Fitting a helical minibinder to holo-[acyl-carrier-protein] synthase

A surface that mixes oily and charged side chains asks two things of a binder: cover the nonpolar groups, and leave the charges either paired or in water. The chosen site on holo-[acyl-carrier-protein] synthase from Hydrogenovibrio crunogenus poses this problem, with aromatic and aliphatic residues lying among arginines, lysines and acids. The structures and binding effects described here may be plausible, but all are computed and none is measured.

Target sequence: MIVGIGTDLVEIARIAALMTKRNEVFAKRILAQQELERFKQHGQPEKFLAKRWAAKEAISKALGTGFTQGVCFTDMIIGHTDQGQPLIELTGKTAEIAQQLGIENWSISISDEAHYAVAFVIAESRS

Starting binder, 90 residues: QNYTLQELLRIYAKADDDDNDKALKAARKTMEELQKYQKKQNKIMRKVIKDGDDSEKTYEKADKYDEKIDKLEEKFMKHMRKYLKKALAQ

This is the structural model for those sequences.
């Protein structure tokens, strides 16, 4: 059963502008520790961050909470399958809230173009 | 044993709510305060990214919240490392 859905669209140029001003500090507020290593090695860091911003905003919308009740960016880890498909792992208070909502499965799709990144997230429970 | 913040967050999430360890209680209090400042920082980031706010005042707030968050993360890790040190000293 679908518990929630979320989508978010972000202008990559706004991520790039913020990175120019605050670079590593900004990344630390969006990325989990595990993601920071990949960020430092990524050839297009503004696209990397824009995709994760959109993904994590979409997760918060699928939870129905936004970034309230202790839900935060750094609790959310966007991983990938061997085929390169994105995966969601939650930790901390954010994971606790997802469990309280009965969420047992997450689905995510992320796309980007020259100017925008978009993410779409579905949260599901068992029937 | 130098656990990372991510490792400590996973252990913290699995800790028994009824555990009355003093260091764990301090970690819980620190986590509540950390979450307040994370929420404030998220709001600032949204002003910049969604609203296009590029004012110096907004960046000054962001810097202030970053500093507070860094200190609170360090404090949380200290409390959790103390909690785990007791658990391993059996």

Each variant is made from the incumbent, the best design so far, and compared with it. Mutations always refer to the binder.

Y12P replaces a helix 1 tyrosine that has no steady target contact. In the model, it appears to be neutral, and the incumbent stays. Proline makes no steady contact either, and although it usually strains helices, no clear cost emerges here.

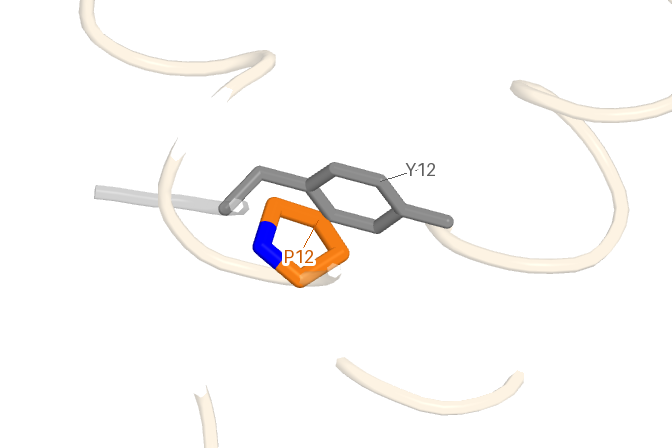
Y12P, with the old binder overlaid on the new pose and the old side chain gray, the new orange; target residues, blue in these close-ups, are too distant to appear. Dashes in these pictures mark polar contacts in a single prediction; the discussion ignores those that don't recur across predictions.

A62E changes a helix 3 alanine that grazes target Arg22. With it, the binder is predicted to grip less well, so alanine stays. The glutamate only brushes target Leu18, while binder Tyr59 loses its packing on target Arg22. A larger, charged side chain may crowd this spot.

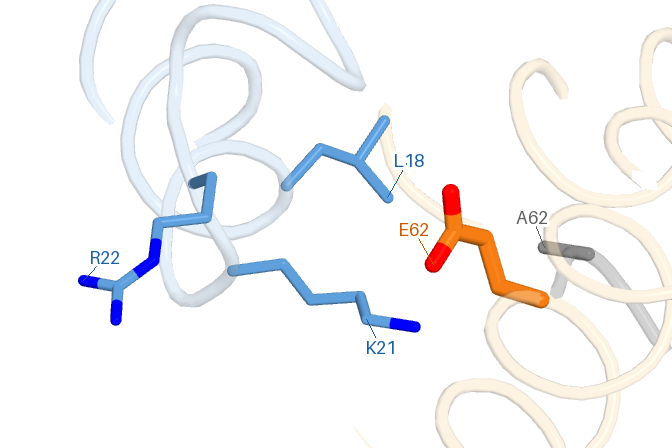
A62E beside target Leu18, Lys21 and Arg22.

D66S removes a helix 3 aspartate that forms salt bridges with target Arg22 and Arg29 and packs on Val25. Should the binder carry it, affinity is expected to rise, and this variant becomes the incumbent. Serine makes only glancing contacts, but binder Tyr59 and Ala62 now reach target Phe26, and binder Glu56 pairs with target Arg22. A smaller residue may let the helix settle more favorably.

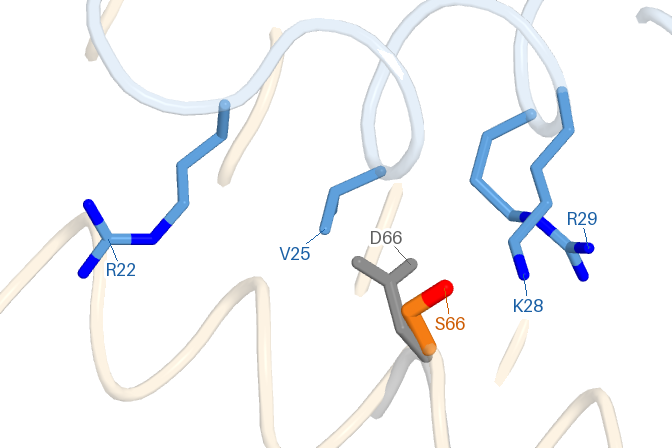
D66S with target Arg22, Val25, Lys28 and Arg29.

Q6E/M45L/E56G/E73D alters Gln6, which touches target Gln34 and Thr74; Met45, nestled among target Phe26, Arg29, Ile30, Trp53 and Phe73; and two glutamates paired with target Arg22 and Arg29. Predicted binding is far looser, and the variant is discarded. No reliable complex emerges. Branched leucine may fit the methionine's pocket poorly, but the four effects cannot be separated.

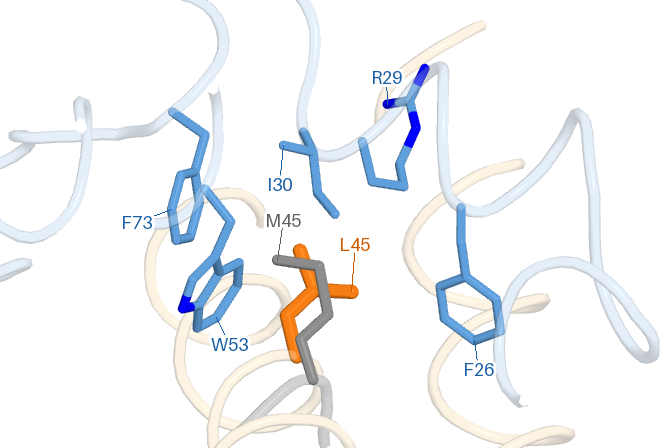
M45L among target Phe26, Arg29, Ile30, Trp53 and Phe73.

Y59S removes a helix 3 ring that lies against target Leu18, Lys21, Arg22 and Phe26. This single mutation appears to compromise modelled binding severely, and tyrosine is retained. The binder no longer has a convincing placement, probably because serine cannot cover the nonpolar surface that the ring did.

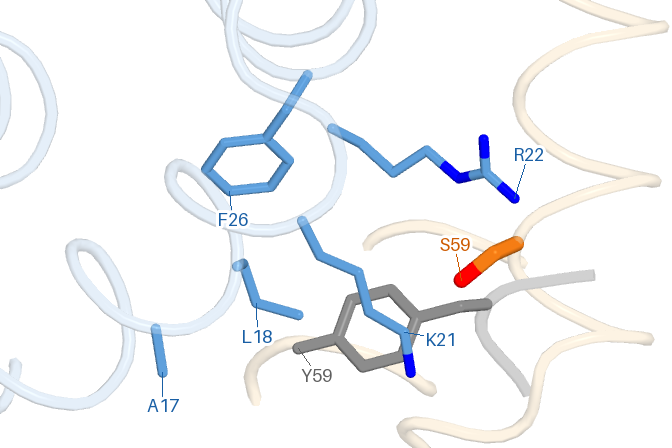
Y59S near target Leu18, Lys21, Arg22 and Phe26.

M45V/E56R changes the methionine in the target's aromatic pocket and the glutamate paired with target Arg22. The predicted grip is far worse, and both are dropped. The model finds no dependable pose. Valine may underfill the pocket, and arginine may repel Arg22; either could be responsible.

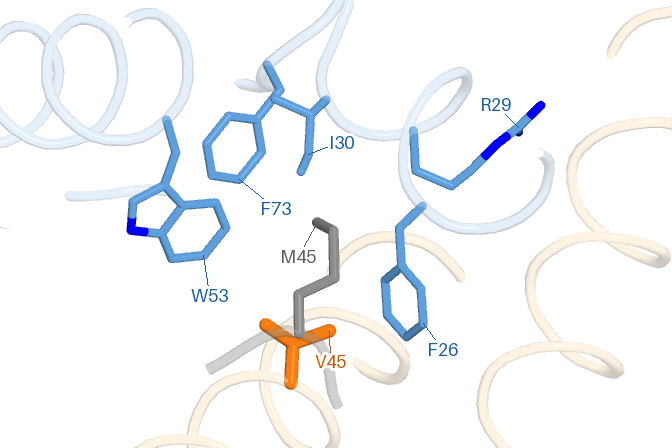
M45V, overlaid on the earlier design's pose, amid target Phe26, Ile30, Trp53 and Phe73.

R46K/S66N changes an arginine that packs on target Trp53 and Phe67 and pairs with Glu57, along with the lightly touching serine. Affinity is expected to fall, so the incumbent stands. Lysine keeps the salt bridge but misses Phe67, while asparagine packs on target Val25 and hydrogen-bonds to Arg29. Lost aromatic contact or renewed bulk at position 66 could explain the decline.

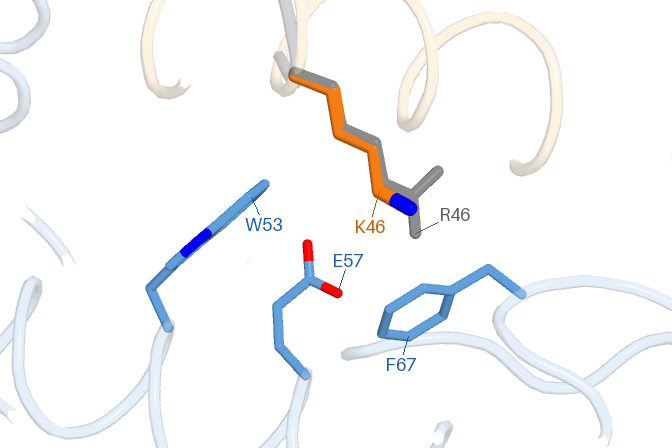
R46K with target Trp53, Glu57 and Phe67.

R46E/G52R/Y59H/E73I alters that same arginine, a loop glycine grazing target Arg14, the tyrosine on target Leu18 and Phe26, and the glutamate paired with target Arg29. Computed binding is far weaker, with no trustworthy pose, and nothing is kept. Placing an acid near target Glu57 and shrinking the tyrosine are both plausible causes.

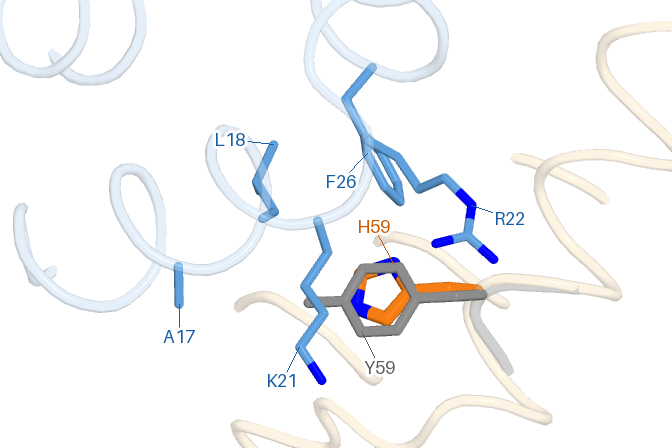
Y59H, overlaid on the earlier design's pose, near target Leu18, Lys21, Arg22 and Phe26.

A13M lengthens a helix 1 alanine resting on target Gly92. It appears to boost predicted binding and joins the incumbent. Methionine keeps that contact and extends to target Glu96, while binder Asp54 gains a backbone hydrogen bond with target Lys21. The flexible side chain probably covers surface that alanine cannot reach.

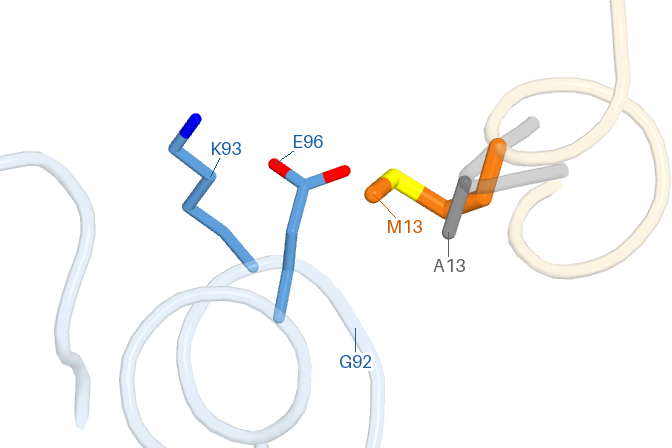
A13M beside target Gly92, Lys93 and Glu96.

Q6L/I49Y/K50Y/D70W replaces four contacting residues. Gln6 hydrogen-bonds to target Gln34, Ile49 packs on target Ile15, Leu18 and Trp53, Lys50 binds target Asp8 and the Leu9 backbone, and Asp70 pairs with target Lys28 and Arg29. The modelled grip is far worse, and the set is rejected. No credible complex forms, perhaps because large rings crowd the site while removing complementary charges.

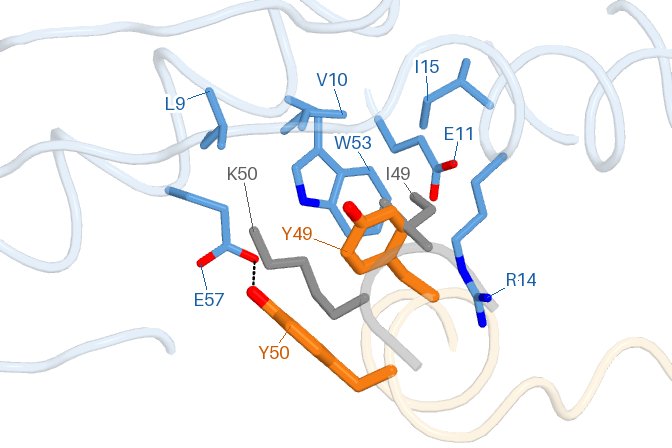
I49Y and K50Y near target Leu9, Arg14, Ile15 and Trp53.

S66E puts an acid in place of the serine skimming target Val25 and Arg29. Expected affinity falls, and serine stays. Glutamate does form salt bridges with target Lys28 and Arg29, but binder Met13 loses target Gly92 and binder Asp54 loses its bond to target Lys21. As with aspartate, local charge pairing seems to come at the expense of the overall fit.

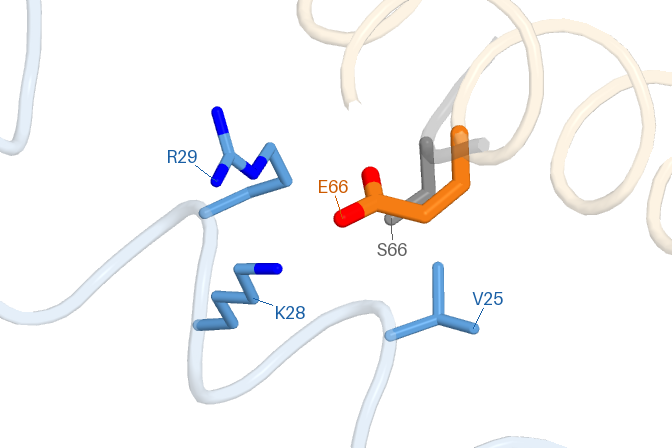
S66E with target Val25, Lys28 and Arg29.

K39Y/N42Y changes two helix 2 residues, a lysine grazing target Phe67 and an asparagine packed on target Phe73. The variant is predicted to bind more tightly and becomes the incumbent. Tyr39 packs on Phe67, while Tyr42 spans target Trp53, Phe67 and Phe73 and hydrogen-bonds to Glu57. Tyrosine plausibly suits an aromatic patch with a polar edge, though the credit belongs to the pair.

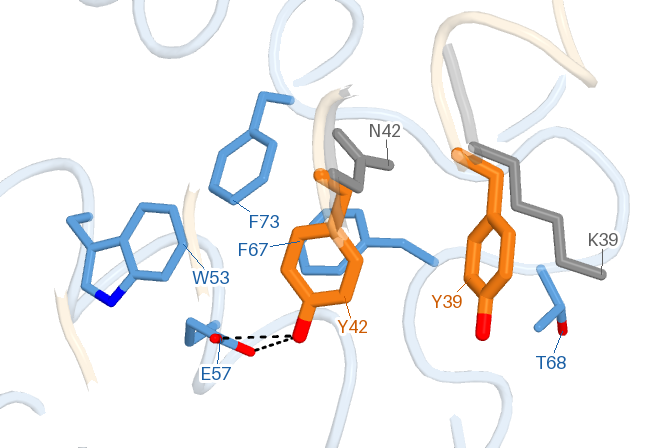
K39Y and N42Y with target Trp53, Glu57, Phe67, Thr68 and Phe73.

I49V trims the isoleucine on target Ile15, Leu18 and Trp53, whose backbone bonds to target Arg14. It appears neutral in the model and is not adopted. Valine preserves these contacts. Binder Tyr39 gains target Thr68 as binder Arg46 loses its hold on target Trp53 and Glu57, changes that may offset each other.

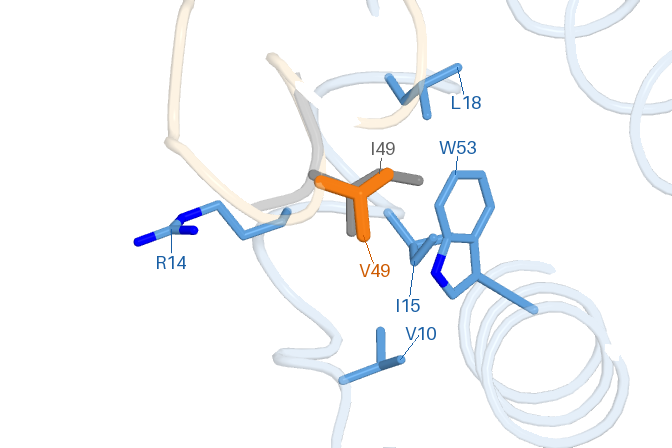
I49V among target Arg14, Ile15, Leu18 and Trp53.

Q6E/L9N/Q41M/I49V combines that trim with changes to Gln6, bonded to target Gln34; Leu9, which lacks steady contact; and Gln41, packed on target Arg29. The predicted grip improves, and all four enter the incumbent. Met41 adds target Phe26, Glu6 rests on target Gln33, and Asn9 brushes target Asp75 and Gly92. Binder Ser66 also hydrogen-bonds to target Arg29. Since I49V alone is neutral, the other mutations probably contribute, perhaps through methionine's nonpolar packing.

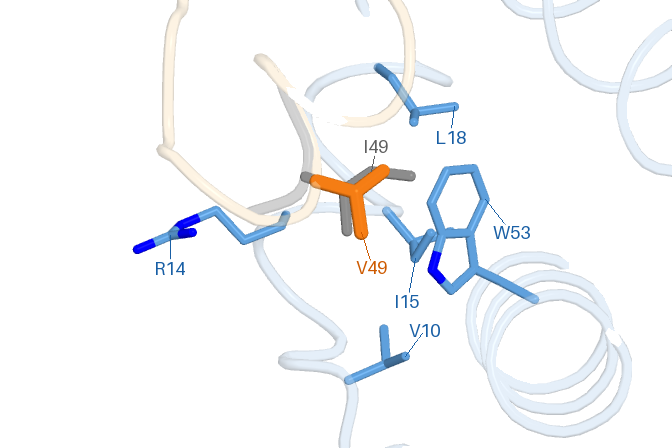
I49V near target Val10, Arg14, Ile15, Leu18 and Trp53.

Y12P is now tried in this background, where the tyrosine still has no steady contact. Affinity is expected to fall, and tyrosine stays. Binder Asn9 and Arg10 gain polar contacts, but neighboring Met13 loses target Gly92 and Glu96. Proline may distort helix 1, which could matter more now that the helix carries this methionine.

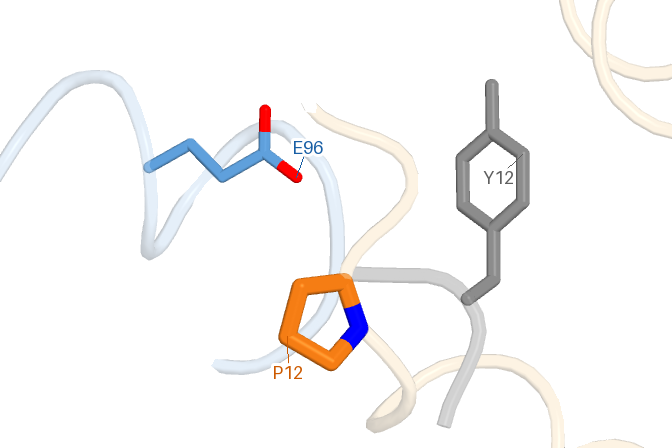
Y12P, with the old binder overlaid on the new pose, and target Glu96.

M13K/A62Q changes the methionine on target Gly92 and Glu96 and the alanine on target Phe26. Modelled binding is looser, and neither is kept. Lysine only skims target Ala95 and Glu96, forming no salt bridge. Glutamine grazes target Leu18, and binder Tyr59 loses target Phe26. This echoes A62E, though either mutation could be costly.

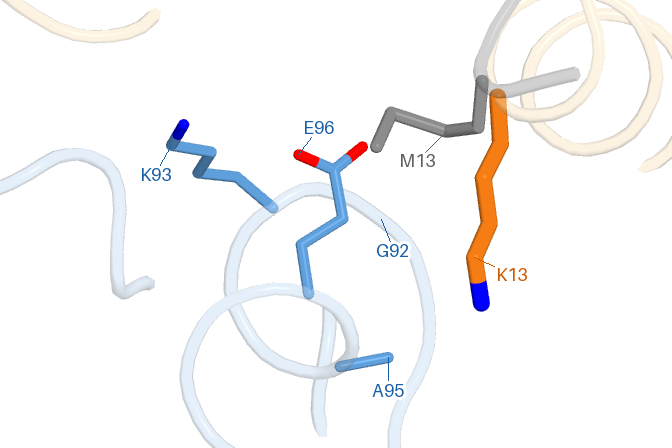
M13K beside target Gly92, Lys93, Ala95 and Glu96.

Q35N/Y42V/R46N/K50M alters a glutamine on target Gly70, the tyrosine spanning the aromatic patch, an arginine now barely reaching target Trp53 and Glu57, and the lysine paired with target Asp8. The set appears to compromise predicted binding greatly and is rejected. Val42 loses target Trp53 and Glu57, while Met50 loses target Asp8 and Leu9. These losses probably account for much of the decline.

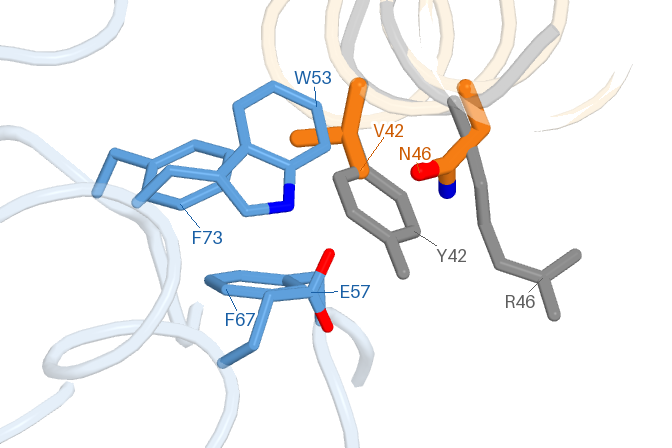
Y42V and R46N with target Trp53, Glu57, Phe67 and Phe73.

E73Q neutralizes the helix 3 glutamate paired with target Arg29. The binder is predicted to grip about as well, so the incumbent remains. Glutamine barely reaches the arginine. The salt bridge may be dispensable because binder Asp70 also pairs with Arg29.

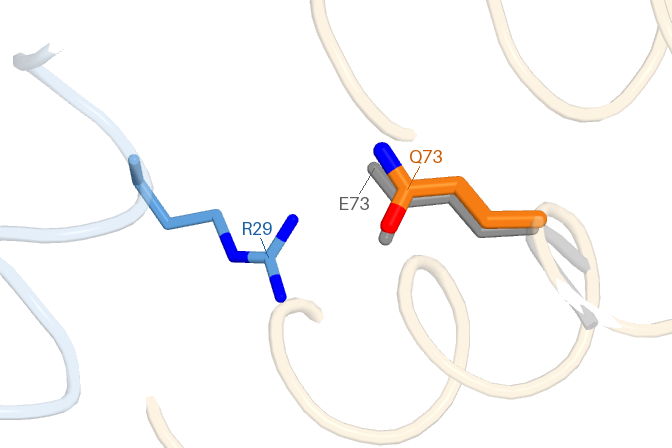
E73Q beside target Arg29.

Q38F/M45V/V48N/V49Y changes helix 2 residues that pack, respectively, on target Cys72, the aromatic pocket, Leu18, and Ile15 with Trp53. Expected affinity falls sharply, and the variant is discarded. No reliable pose remains. An underfilled pocket, a polar group against leucine and an oversized ring are all possible causes.

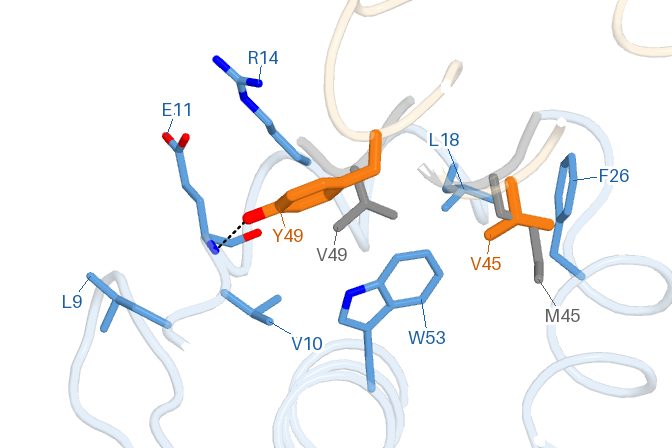
M45V and V49Y near target Arg14, Leu18, Phe26 and Trp53.

The best design therefore carries Q6E/L9N/A13M/K39Y/Q41M/N42Y/I49V/D66S. It is predicted to bind far better than the starting binder, with a confidently modelled interface.

Final sequence: QNYTLEELNRIYMKADDDDNDKALKAARKTMEELQKYQYKMYKIMRKVVKDGDDSEKTYEKADKYSEKIDKLEEKFMKHMRKYLKKALAQ

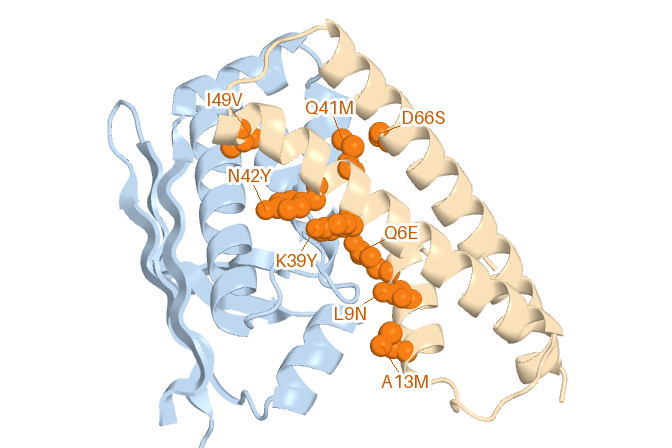
The final complex, with the target pale blue, the binder pale orange and side chains that differ from the start as orange spheres.

The predictions favor a binder that covers the target's nonpolar surface with well-fitted side chains. Binder Tyr59, against target Leu18 and Phe26, has the clearest individual support. Helix 2 supplies Met45 in the pocket of target Phe26, Ile30, Trp53 and Phe73, with Met41 alongside, tyrosines at 39 and 42 on the patch around target Phe67, and valine or isoleucine at 49. On helix 1, methionine at 13 is favored for reaching target Glu96. The best design also retains binder Lys50 against target Asp8, and acids at 56, 63 and 70 against target Arg22, Lys28 and Arg29, whereas the charge at 73 seems optional.

The predictions also favor small residues on helix 3, alanine at 62 and serine at 66, even where an acid could form salt bridges. They argue against shrinking Tyr59 and against proline beside Met13. Branched replacements for Met45, a large ring at 49 and loss of Lys50 also look best avoided, although these are tested only alongside other mutations.